An arginine on a loop of the target, a nitroreductase family deazaflavin-dependent oxidoreductase from Actinomycetes, stands beside a stretch of hydrophobic helical surface. A 70-residue minibinder lays two helices across this site. Nothing here is measured: every structure and every outcome is a computed prediction.

Target sequence: MSGAGDEQAPGGGRYRAETARWNPFVRSLGGARVLSALKLPFFLVRPPGAFGVLTTTGRKSGKARRKCVRVIRSGNEAYLVSIGGADAAWVKNVRANPAVRLRLRGGSMAGTVRELRDSAERDRARKAYCETISPFDYLMCAMHRNGRPTRTKIVELVRSWFATGTPLVVELRAPAPRRPVARIAR

Starting binder sequence: NKMEDPEDVIFALGVFVGLYKELSKVLDGKDPEEKKRIQNRFLDSFAEIFEIVLPEKVYEEFKKFVKTLR

The arginine is target R46, and target R105 and R148 add further positive charge to the site. Each mutant is compared with the parent sequence, meaning the best design so far.

K2->F changes a lysine in the binder's N-terminal loop that only grazes target P135. The edit is predicted to be unfavorable for binding. The mutant has no reliable placement on the target, and so faint an original contact does little to explain why.

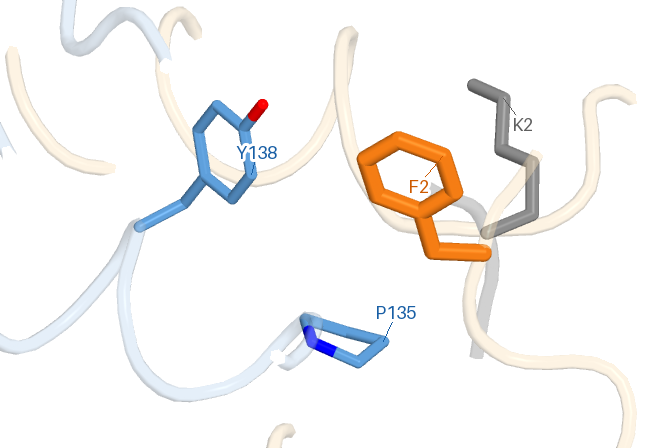
K2->F near target P135 and Y138, with the old side chain gray, the new one orange and target residues blue. Here and below, any dashes link polar atoms that lie close in one sampled model; some don't hold up in repeat predictions, and the text doesn't count them.

V15->D alters a valine in the binder's first helix that has no lasting contact with the target. According to the structural model, it greatly decreases binding. No dependable pose emerges. Target L38 and L139 are nearby, so a carboxylate here probably gives up water for mostly nonpolar surroundings.

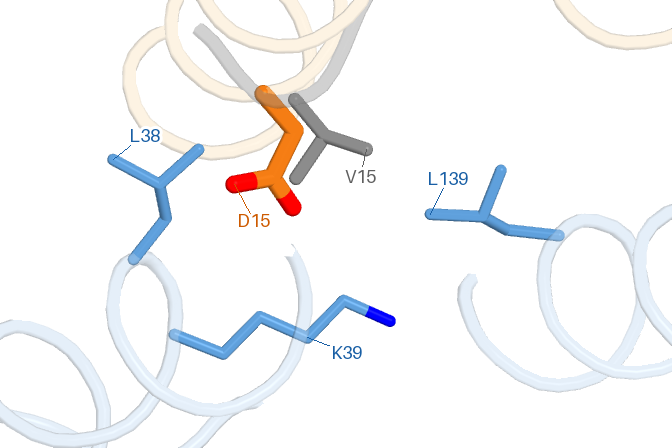
V15->D with target L38, K39 and L139.

V53->L lengthens a residue in the second helix that rests against target P135 and Y138. The predicted effect on binding is negative. The model cannot place the mutant with confidence, perhaps because leucine is too long for the space by the two rings.

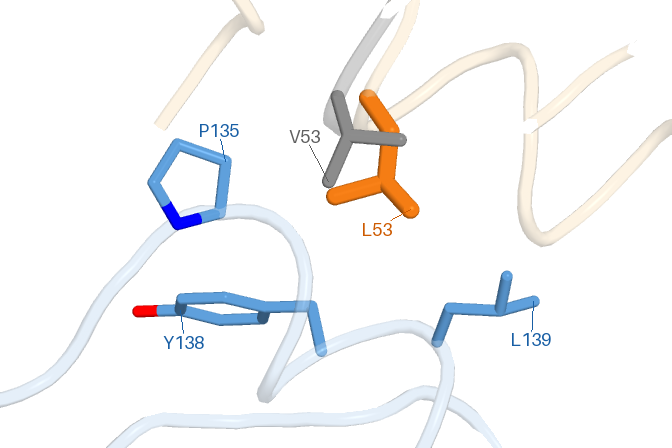
V53->L with target P135, Y138 and L139.

E48->K reverses the charge of a second-helix glutamate lying against target R148. Set against the parent sequence, the mutant is far inferior in predicted binding. Its pose is uncertain, and repulsion between lysine and arginine is the likely cause.

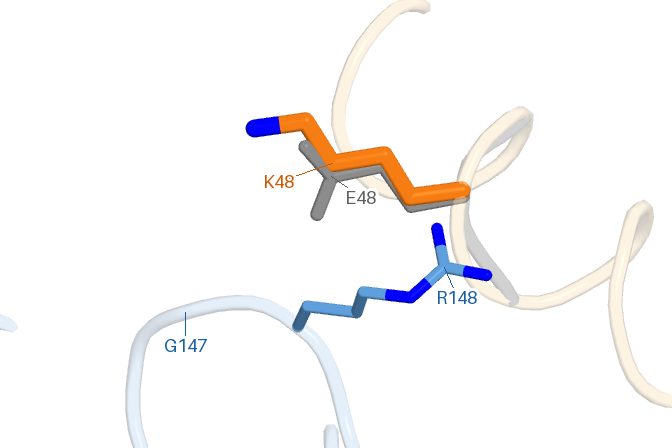
E48->K, overlaid on the earlier design's pose, with target G147 and R148.

E22->I replaces a first-helix glutamate that touches target F25 and V34. The edit is computed to be unfavorable for binding, and leaves no trustworthy pose. Hydrophobic neighbors would seem to suit isoleucine, so the contacts do not explain the result.

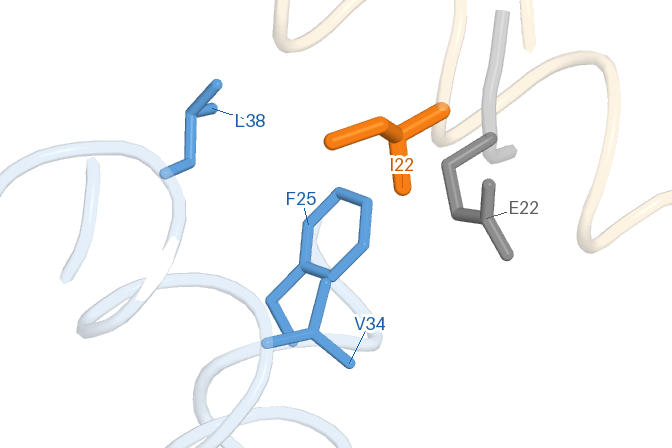
E22->I with target F25, V34 and L38.

M3->V shortens an N-terminal loop residue that leans on target P135 and F136. According to the structural model, it decreases binding. The mutant does not settle into a clear position, possibly because valine lacks methionine's flexible reach.

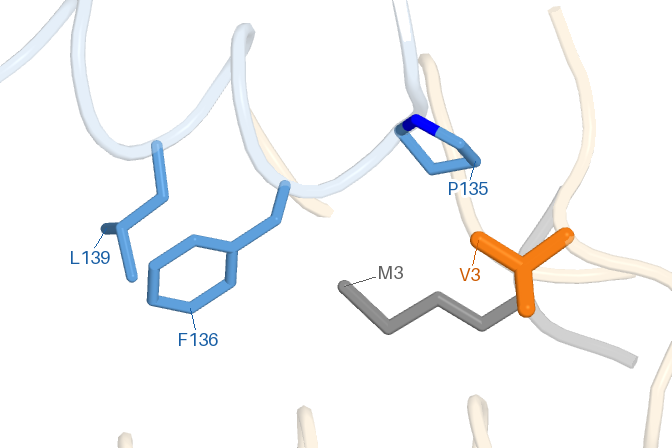
M3->V with target P135, F136 and L139.

D5->Q removes a loop aspartate that forms a salt bridge with target R46. The predicted effect on binding is positive, and the mutant becomes the parent sequence. Q5 only brushes R46, while binder E22 gains contact with target G30. With binder E7 and D8 also beside R46, the aspartate may be surplus charge, though the contacts give no clear reason for the gain.

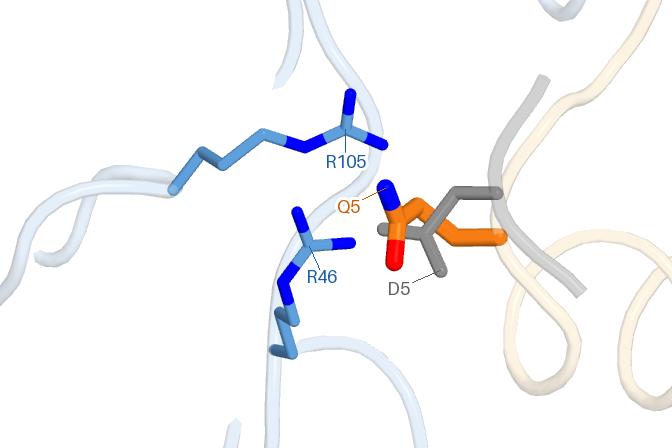
D5->Q with target R46 and R105.

E7->A, A12->M and V15->L arrive together in the first helix. In the parent sequence, E7 forms a salt bridge with target R46, A12 has no stable contact, and V15 now touches target L38. The mutant's predicted binding is superior, and all three edits are carried forward.

A7 still touches R46 without the charge pairing, M12 reaches target F136 and L139, and L15 meets target L35 as well as L38. Binder L19 shifts from target V34 to L38, binder V26 picks up target L29, and binder E22 leaves target G30. Fuller hydrophobic packing plausibly drives the gain, but no single edit can be credited.

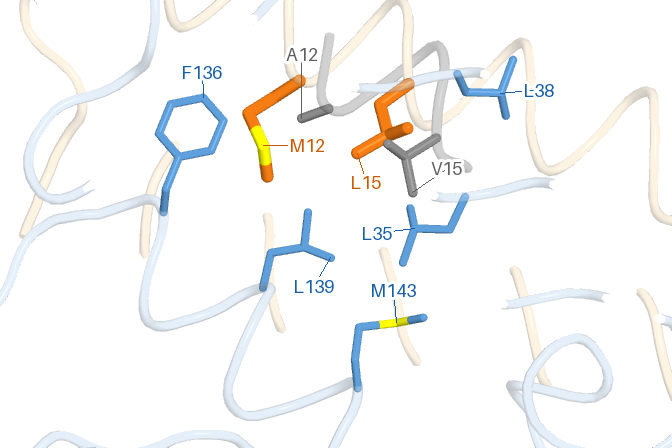
V15->L and A12->M with target L35, L38, F136, L139 and M143.

D8->L replaces the first-helix aspartate that forms salt bridges with target R46 and R105. The edit is predicted to be highly unfavorable for binding. No reliable pose remains. Leucine is close to aspartate in shape but cannot pair with arginine, which points to the charge as important.

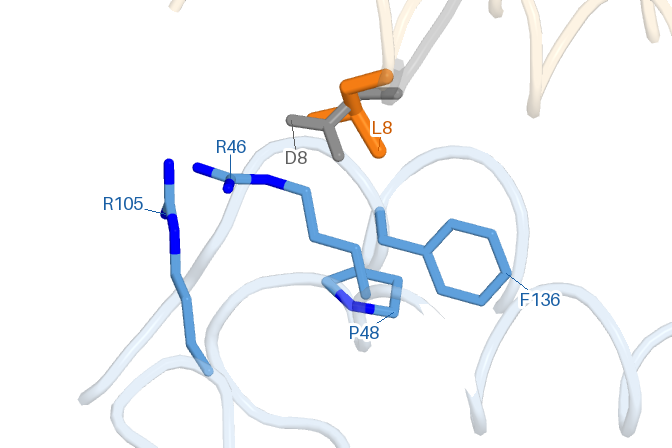
D8->L with target R46, P48, R105 and F136.

E48->S trims the glutamate that lies along target R148. According to the structural model, it decreases binding. S48 makes only glancing contact with target R148 and P149, and binder V26 loses target L29. Neutral serine costs less than lysine did in an earlier parent sequence, consistent with a preference for a long, acidic side chain.

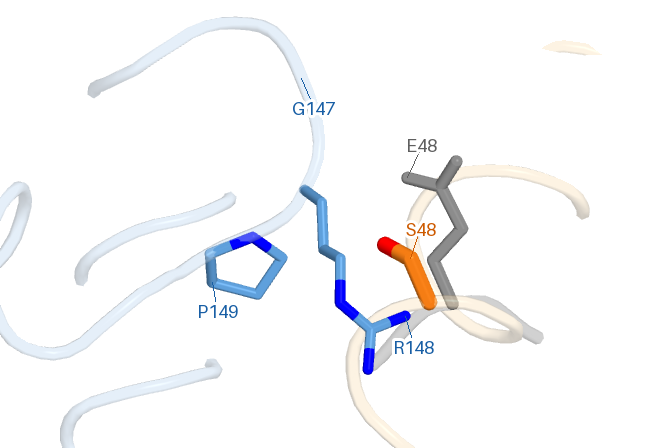
E48->S with target G147, R148 and P149.

Q5->T, F11->V and F42->P make up one mutant. Binder Q5 skims target R46, binder F11 nestles among target K39, F42, F43, P48 and F136, and binder F42, in the second helix, sits against target W22. The predicted effect on binding is strongly negative.

T5 hydrogen-bonds to R46 and P42 still touches W22, but V11 retains only target F42. Binder L15 gains target K39 and F42, while binder V26 loses target L29. The missing ring at position 11 and a helix-disrupting proline are both plausible causes, and this mutant cannot separate them.

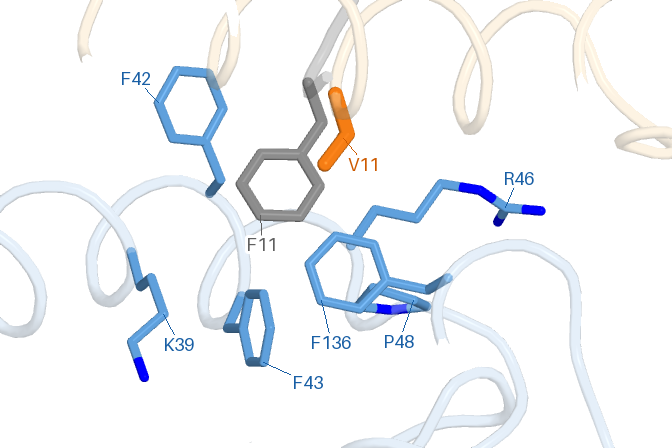
F11->V with target K39, F42, F43, R46, P48 and F136.

D8->E adds a methylene to the aspartate bridging target R46 and R105. Against the parent sequence, predicted binding is inferior. E8 keeps the salt bridge to R105 but loses R46, and binder L19 trades target L35 for V34. Charge alone seems insufficient, as the longer side chain no longer engages both arginines.

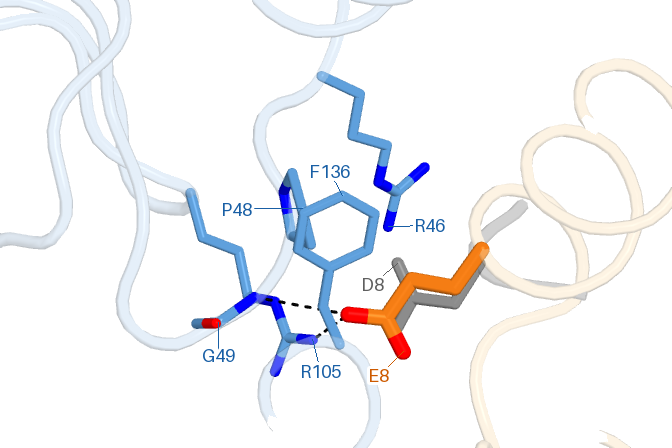
D8->E with target R46, P48, G49, R105 and F136.

D8->M puts a flexible, neutral side chain in place of the same aspartate between target R46 and R105. The edit is computed to be very unfavorable for binding, and the mutant's placement is unresolved. As with leucine, the likely problem is that both arginines lose their acidic partner.

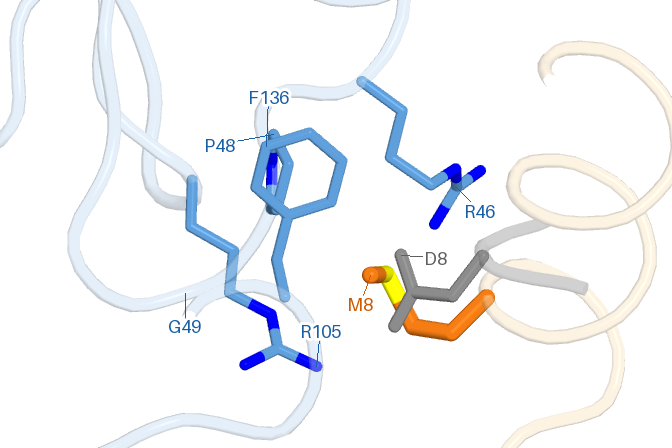
D8->M with target R46, P48, G49, R105 and F136.

N1->F changes the binder's first residue, which lies against target Y138 and hydrogen-bonds to it. According to the structural model, it decreases binding. F1 spreads over target S134, P135 and Y138, but the hydrogen bond is gone. The broader contact apparently does not make up for that polar interaction.

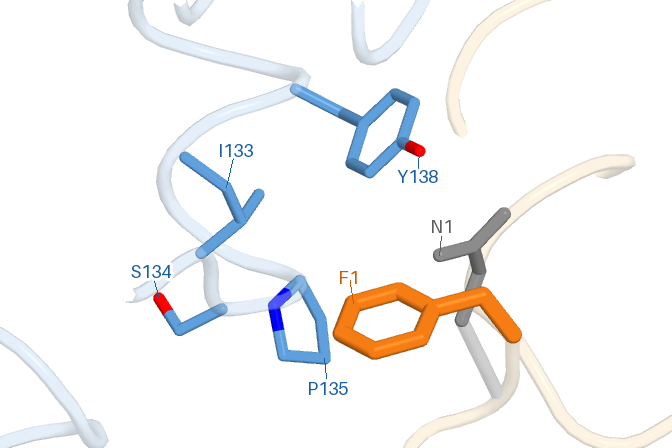
N1->F with target I133, S134, P135 and Y138.

E51->Y replaces a second-helix glutamate that forms a salt bridge with target R148. The predicted effect on binding is negative. Y51 hardly reaches R148, while binder E22 gains target L38 and binder V26 loses target L29. Tyrosine can stack against arginine, but here it seems to offer little in exchange for the ion pair.

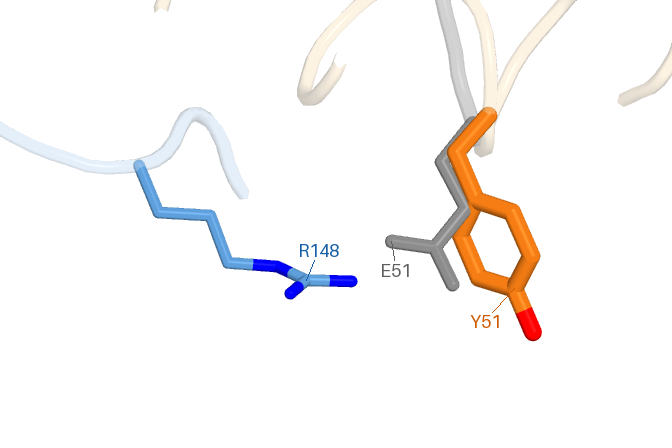
E51->Y with target R148.

N1->D, D8->F and E22->S are combined. The old residues hydrogen-bond to target Y138, bridge target R46 and R105, and touch target F25 and V34, respectively. Beside the parent sequence, the mutant is far inferior in predicted binding, with no credible pose. Losing the charge at position 8 could be enough, given the leucine and methionine results, but the separate effects are unknown.

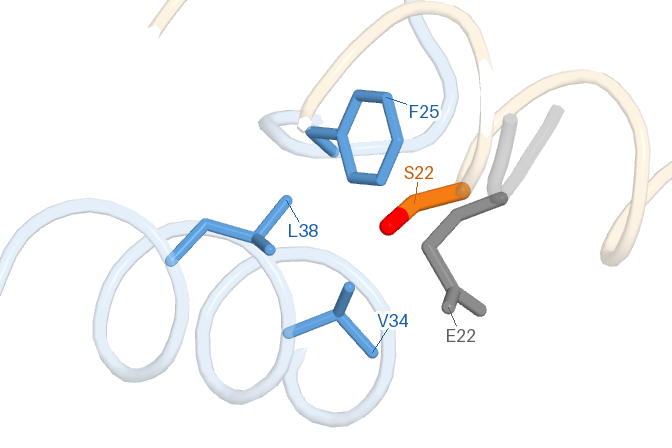
E22->S with target F25, V34 and L38.

I49->A shrinks a second-helix isoleucine that presses on target L139 and A142. The edit is predicted to be highly favorable for binding, and it is kept. A49 touches only L139. Binder F11 moves from target F43 and F136 to V45 and R46, binder L15 gains target K39, and binder V26 loses target L29. These distant shifts suggest that a smaller, helix-favoring residue lets the whole binder seat differently, perhaps by relieving crowding.

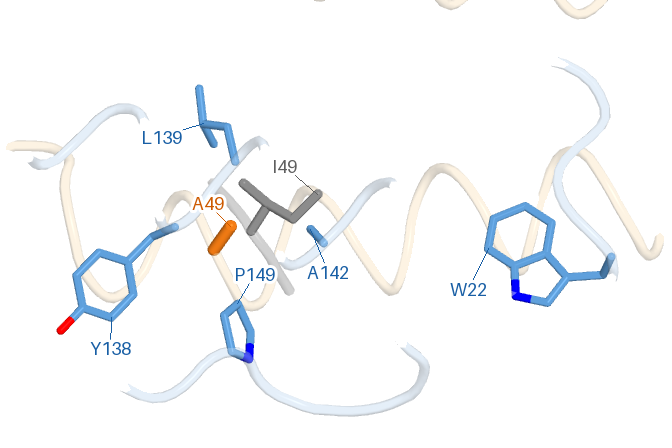
I49->A with target W22, Y138, L139, A142 and P149.

This mutant is the best design overall, carrying D5->Q, E7->A, A12->M, V15->L and I49->A. Its predicted binding is far better than that of the starting binder, and its interface is modelled with confidence.

Final binder sequence: NKMEQPADVIFMLGLFVGLYKELSKVLDGKDPEEKKRIQNRFLDSFAEAFEIVLPEKVYEEFKKFVKTLR

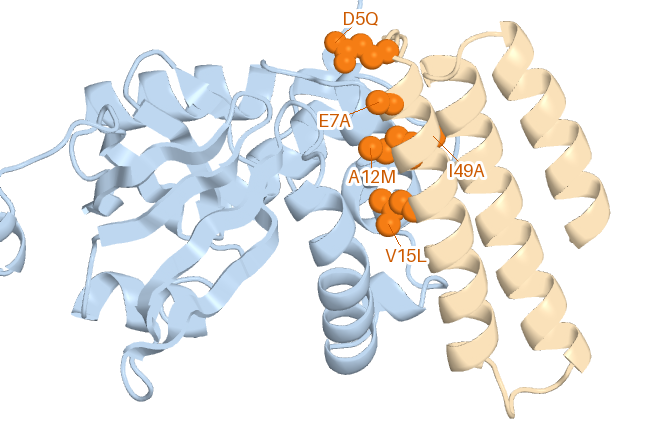
The final complex, with the target pale blue, the binder pale orange and side chains that differ from the start shown as orange spheres.

For this target, the predictions favor precisely placed acids. Binder position 8 needs aspartate to pair with both target R46 and R105, and binder positions 48 and 51 do best as glutamates beside target R148. The acids at binder positions 5 and 7 appear dispensable.

Across the hydrophobic surface, the favored design sets binder F11 against target F42, V45 and R46, binder M12 against target F136 and L139, and binder L15 against target L38 and F42, although none of these three side chains is tested in isolation. Binder L19, E22, L23 and F42 cover target F25 and its surroundings. Near target L139, binder position 49 prefers alanine to isoleucine. Around target P135 and Y138, the models favor a hydrogen-bonding asparagine at binder position 1, methionine at 3 and a compact valine at 53.

Above all, the predictions argue against a nonpolar residue at binder position 8, an acid at 15 and a positive charge at 48. They also caution against adding hydrophobic bulk by default, since phenylalanine at 1 or 2, isoleucine at 22, tyrosine at 51 and leucine at 53 each lower predicted binding.